The surface that the binder covered on its target, an Fe-S oxidoreductase from Thermoproteaceae, centred on a strand, a short helix and a proline-bearing loop, where hydrophobic side chains lay among charged ones.

Target sequence: MFSCPIGCPSDCCKFETIEEAPVVLEDEIPILTKEAEKIGVKLTFREYGFYNGVKLYKWVIEGWCPFYKGRCTIHEKKPLACRMYPLVLNLKTGEIYLSDKCLWVKINGPKPLDHFPTEKEALRRLVVMLKIK

Starting minibinder, 94 residues: VSNAELERVARKQYEESRKNRLVRVPELEPDEEEYSAEYYIGRLATLLDLALRGEATAEDYRGMESIYRKLEGRELSPDHRRAVEAYLIIRARQ

Every structure and outcome here was computed rather than measured, and real binding may differ. Each design was compared with the parent sequence, meaning the best one so far. Swaps always refer to binder residues, and target residues are labelled as such. The starting binder could not be placed reliably on the target.

The first design combined p.Arg21Gly in a loop with p.Arg43Met in the second helix, and was modelled as a weaker binder. Two positive charges were lost and the loop gained a flexible glycine, but neither binder was positioned firmly enough to show what mattered.

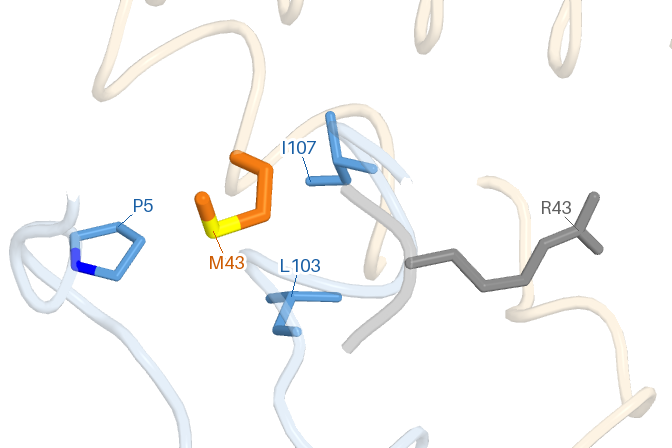
The p.Arg43Met swap, with the old side chain gray, the new one orange, and target Pro5, Leu103 and Ile107 blue. Throughout, dashed lines are the polar contacts of just the one model drawn; the text counts only contacts that most of the models share.

For p.Arg24His, in the binder's first strand, predicted binding went down. A long cation became a shorter, mostly neutral ring. The placement stayed uncertain, so no particular contact could be blamed.

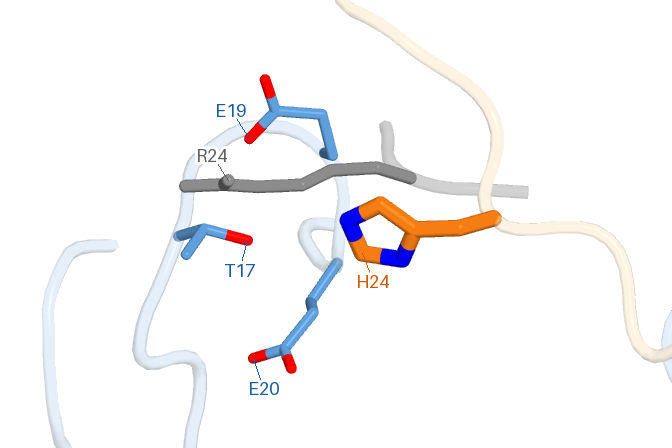
The p.Arg24His swap with target Thr17, Glu19 and Glu20.

With p.Arg24Leu and p.Arg43Leu, the binder was expected to hold the target less tightly. The strand and second helix each traded a charge for a hydrophobic side chain, and no dependable interface emerged to separate their effects.

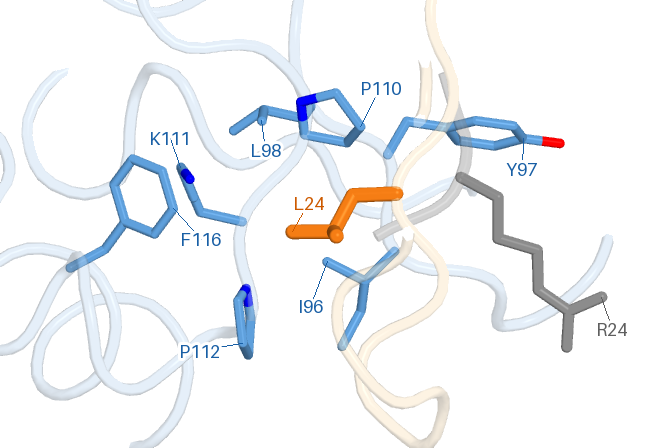
The p.Arg24Leu swap with target Ile96, Tyr97, Leu98 and Pro112.

When p.Val23Lys was applied, computed binding fell. Branched valine suits a strand better than lysine does, which may have mattered, although the complex was too uncertain to tell.

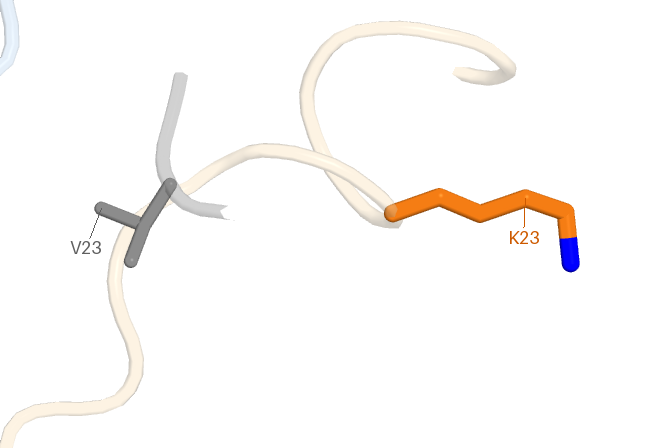
The p.Val23Lys swap, with no target residue near enough to draw.

Together, p.Arg21Tyr and p.Val23Phe lowered predicted affinity. Aromatic rings offer broad surfaces for burial, but adding them to the loop and strand left the binder's position unresolved.

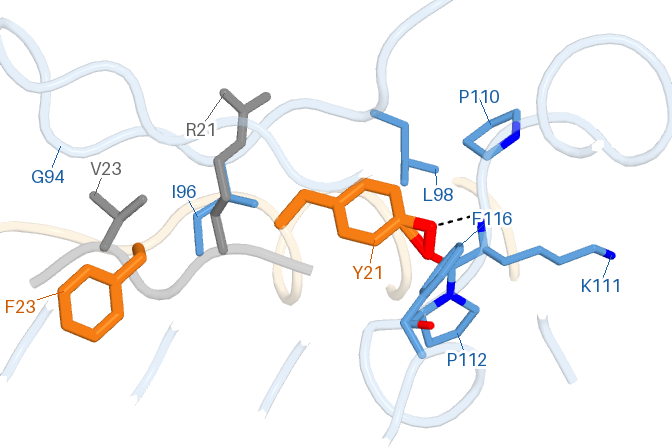
The p.Arg21Tyr and p.Val23Phe swaps with target Ile96, Leu98, Pro110 and Phe116.

The p.Arg24Gln design, modelled with the target, was seemingly a weaker binder. Glutamine kept hydrogen-bonding groups but dropped the charge. Histidine had also fared worse, as had leucine in a pair, suggesting that arginine's charge or reach was useful here, though no reliable contacts showed how.

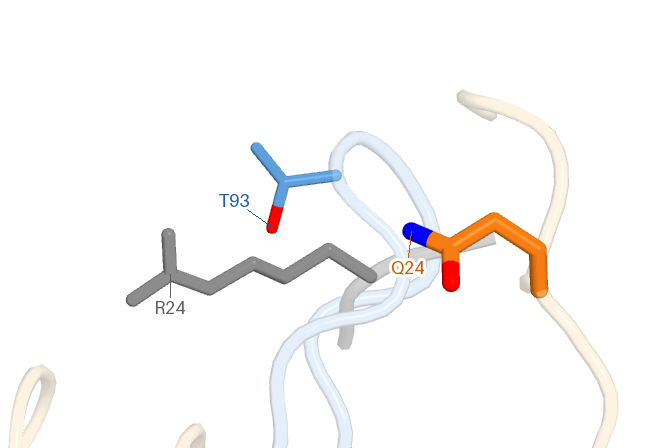
The p.Arg24Gln swap with target Thr93.

For p.Val25Leu with p.Tyr35Asn, predicted binding declined. One loop residue grew slightly and another lost its aromatic ring. With the docking still doubtful, contacts offered no explanation.

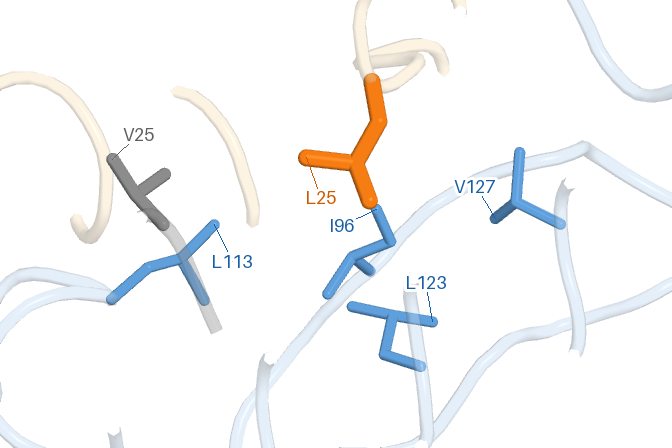
The p.Val25Leu swap with target Ile96, Leu113, Leu123 and Val127.

Carrying p.Arg21Phe and p.Leu47Glu, the binder was predicted to bind less tightly. The loop lost a charge, while a hydrophobic position in the second helix gained one. The placement was again unsettled, and the starting binder remained the parent sequence.

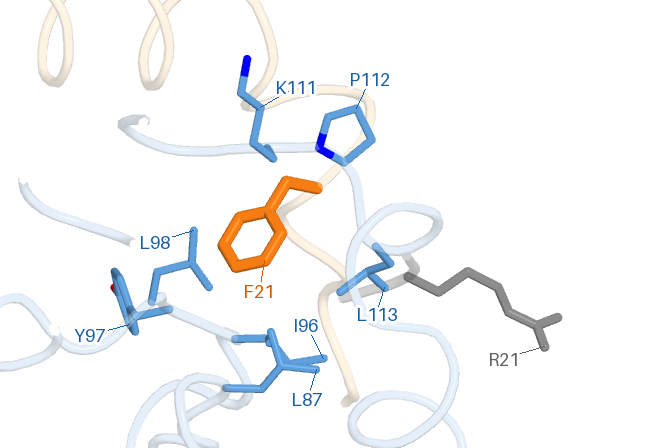
The p.Arg21Phe swap with target Leu87, Ile96, Tyr97 and Leu98.

When p.Asp60Thr was applied to the third helix, computed binding rose sharply. The binder now took a well-defined position, although Thr60 only grazed target Ile107. So slight a contact hardly explained the gain. Possibly aspartate had been costly beside that hydrophobic side chain, since a carboxylate resists losing its surrounding water. This design became the parent sequence.

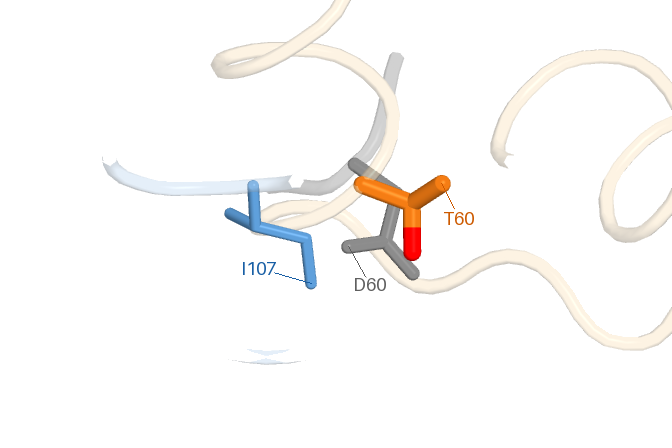
The p.Asp60Thr swap with target Ile107.

Combining p.Ser17Leu and p.Arg21Pro greatly lowered predicted affinity. In the parent sequence, Ser17 of the first helix brushed target Lys106, and the backbone of Arg21 hydrogen-bonded to that of target Asp100. Afterwards, the binder could no longer be placed with confidence. Proline lacks an amide hydrogen and restricts the backbone, so it may have disrupted that pairing, but the bulkier Leu17 could also have contributed.

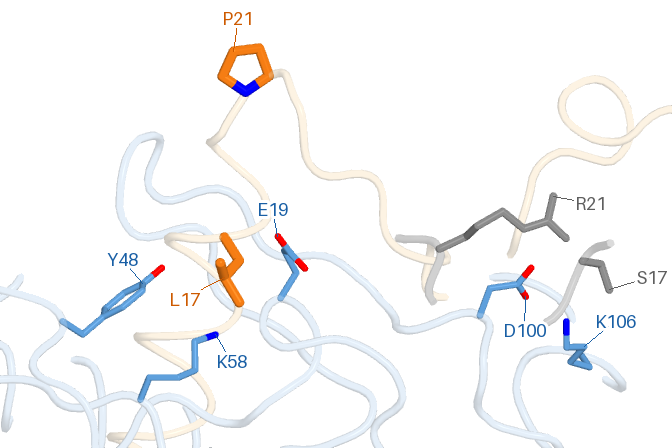
The p.Arg21Pro and p.Ser17Leu swaps, laid onto the parent's pose, with target Glu19, Asp100 and Lys106.

The design with p.Val23Leu and p.Leu50Lys was modelled as a much weaker binder. Val23 had rested against target Leu98 and paired with its backbone, while Leu50 in the second helix lay against target Leu103. The variant lost its defined placement. Leucine may have fitted the strand poorly, or lysine may have brought an unwelcome charge to a hydrophobic contact.

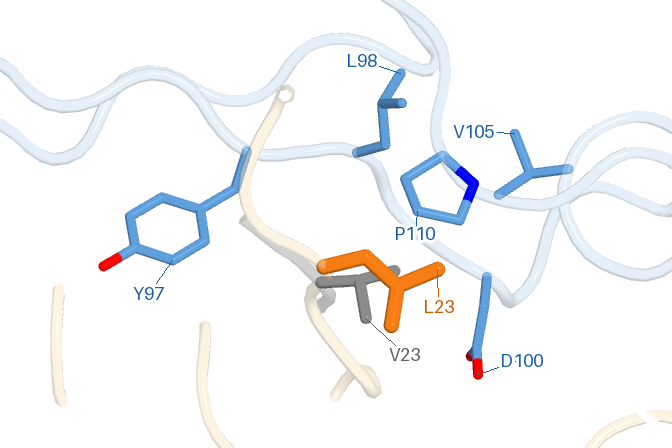
The p.Val23Leu swap with target Tyr97, Leu98, Val105 and Pro110.

For the loop swaps p.Leu28Lys and p.Glu55Arg, predicted binding went up. Lys28 skimmed target Pro112 just as leucine had, and Arg55 lightly met target Gly7, whereas glutamate had lacked a regular partner. These marginal contacts did not account for the gain, though a more positive overall charge may have helped. Both swaps were carried forward.

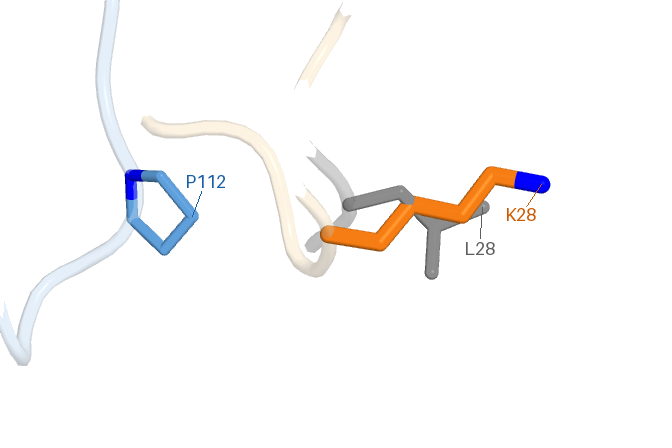
The p.Leu28Lys swap with target Pro112.

With p.Glu29Gln and p.Thr46Glu, the binder was expected to bind less tightly. From its loop, Glu29 had formed a salt bridge with target Lys111, leaned on target Pro112 and hydrogen-bonded to target His115. Neutral glutamine only grazed them. In the second helix, position 46 stayed against target Lys106 and exchanged a hydrogen bond for a salt bridge, while binder Arg21 came close to that lysine's like charge. The new bridge apparently did not offset the other changes.

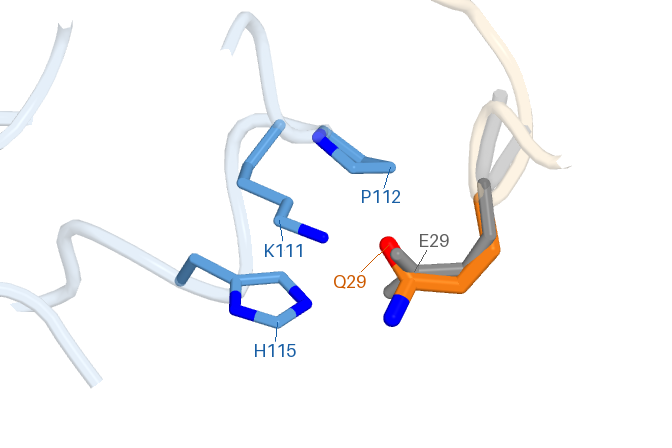
The p.Glu29Gln swap with target Lys111, Pro112 and His115.

When p.Tyr35Asn and p.Glu59Met were applied, computed binding dropped steeply. The ring of Tyr35 had lain on target Pro110, but asparagine found no lasting partner. In the third helix, Glu59 had contacted target Ile107, whereas methionine met target Pro5. Elsewhere, binder Arg55 gained a salt bridge with target Asp11, but binder Arg43 and Leu50 lost their packing against target Lys106 and Leu103, respectively, suggesting a shifted binder. Both designs containing p.Tyr35Asn fared worse, although neither isolated it.

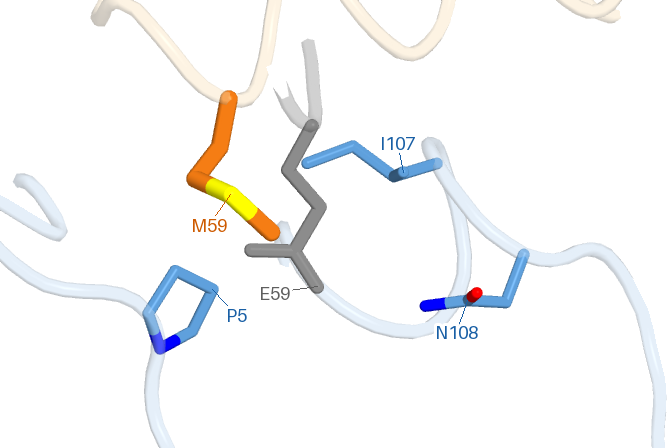
The p.Glu59Met swap with target Pro5, Ile107 and Asn108.

The swap p.Arg55Ser left predicted affinity about the same. Serine gave up arginine's faint contact with target Gly7, so neither that contact nor a positive charge at this loop position seemed important. The parent sequence kept Arg55.

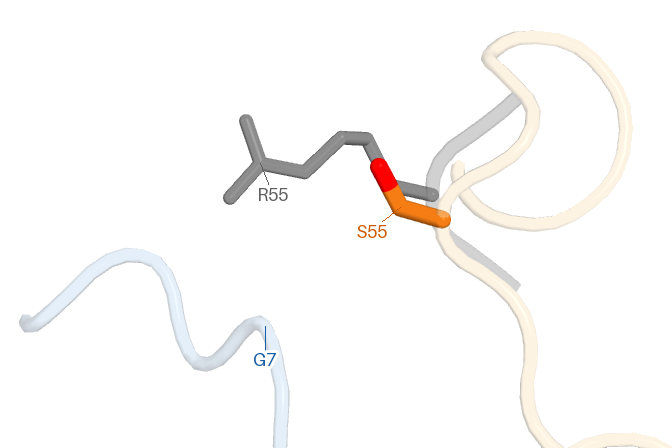
The p.Arg55Ser swap with target Gly7.

The design with p.Lys28Arg and p.Asp49Leu was modelled as a stronger binder. Arg28 kept lysine's charge and its glancing contact with target Pro112, while position 49 in the second helix had no consistent target partner before or after. The contacts therefore left the gain unexplained. Leucine favors helices more than aspartate does and may have steadied the binder, but neither swap was tested alone. Both were kept.

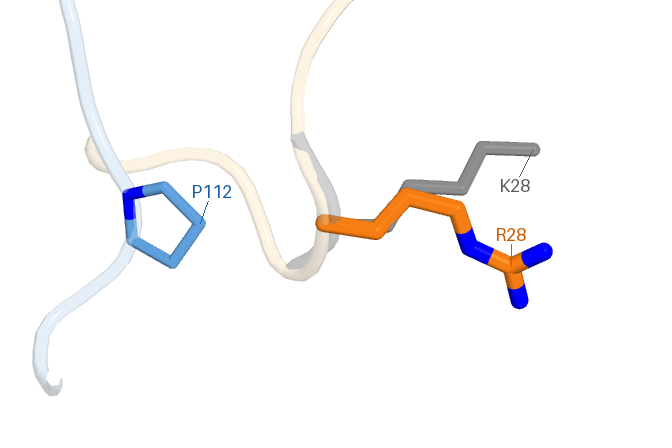
The p.Lys28Arg swap with target Pro112.

That design was the best overall, with a confidently modelled interface and far better predicted binding than the start. Its net changes were p.Leu28Arg, p.Asp49Leu, p.Glu55Arg and p.Asp60Thr.

Final sequence: VSNAELERVARKQYEESRKNRLVRVPEREPDEEEYSAEYYIGRLATLLLLALRGRATAETYRGMESIYRKLEGRELSPDHRRAVEAYLIIRARQ

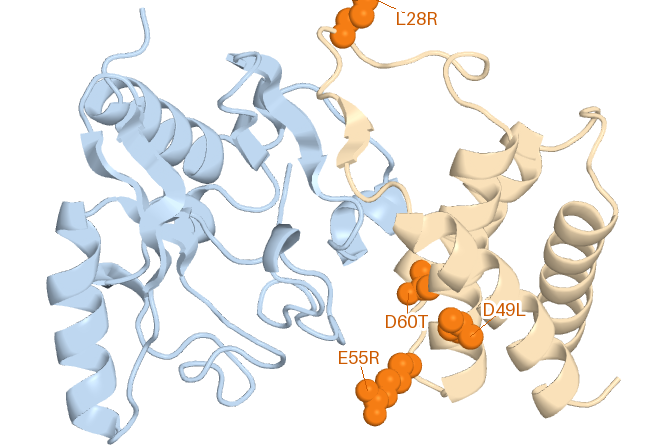
The whole final complex, with the target pale blue, the binder pale orange and side chains that differ from the start as orange spheres.

The predictions favored a binder that paired with the target's backbone, with Arg21, Val23 and Val25 hydrogen-bonded to target Asp100, Leu98 and Ile96, respectively. Aliphatic side chains lined this stretch, including both valines and Leu22, which met target Val88 and Tyr97. Complementary charges flanked it. Binder Arg18 and Arg21 bridged to target Glu16, Arg21 also to target Glu20, Arg24 to target Glu95, and Glu29 to target Lys111.

Rings suited target Pro110, which was covered by binder Pro26, Tyr35 and Tyr39. Along the target's helix of Leu103, Lys106 and Ile107, the favored binder supplied hydrophobic Leu47 and Leu50, hydrogen bonds from Arg43 and Thr46, and packing from Glu59.

The predicted gains came at or beyond the rim of this interface, and each included the removal of an acidic residue, most clearly threonine replacing aspartate at position 60. The predictions disfavored replacing Arg24 or putting lysine at position 23. On evidence from paired swaps only, they also argued against replacing Arg21 or Arg43, enlarging Val23 or Val25, neutralizing Glu29, removing the Tyr35 ring, or placing charges at positions 47 and 50.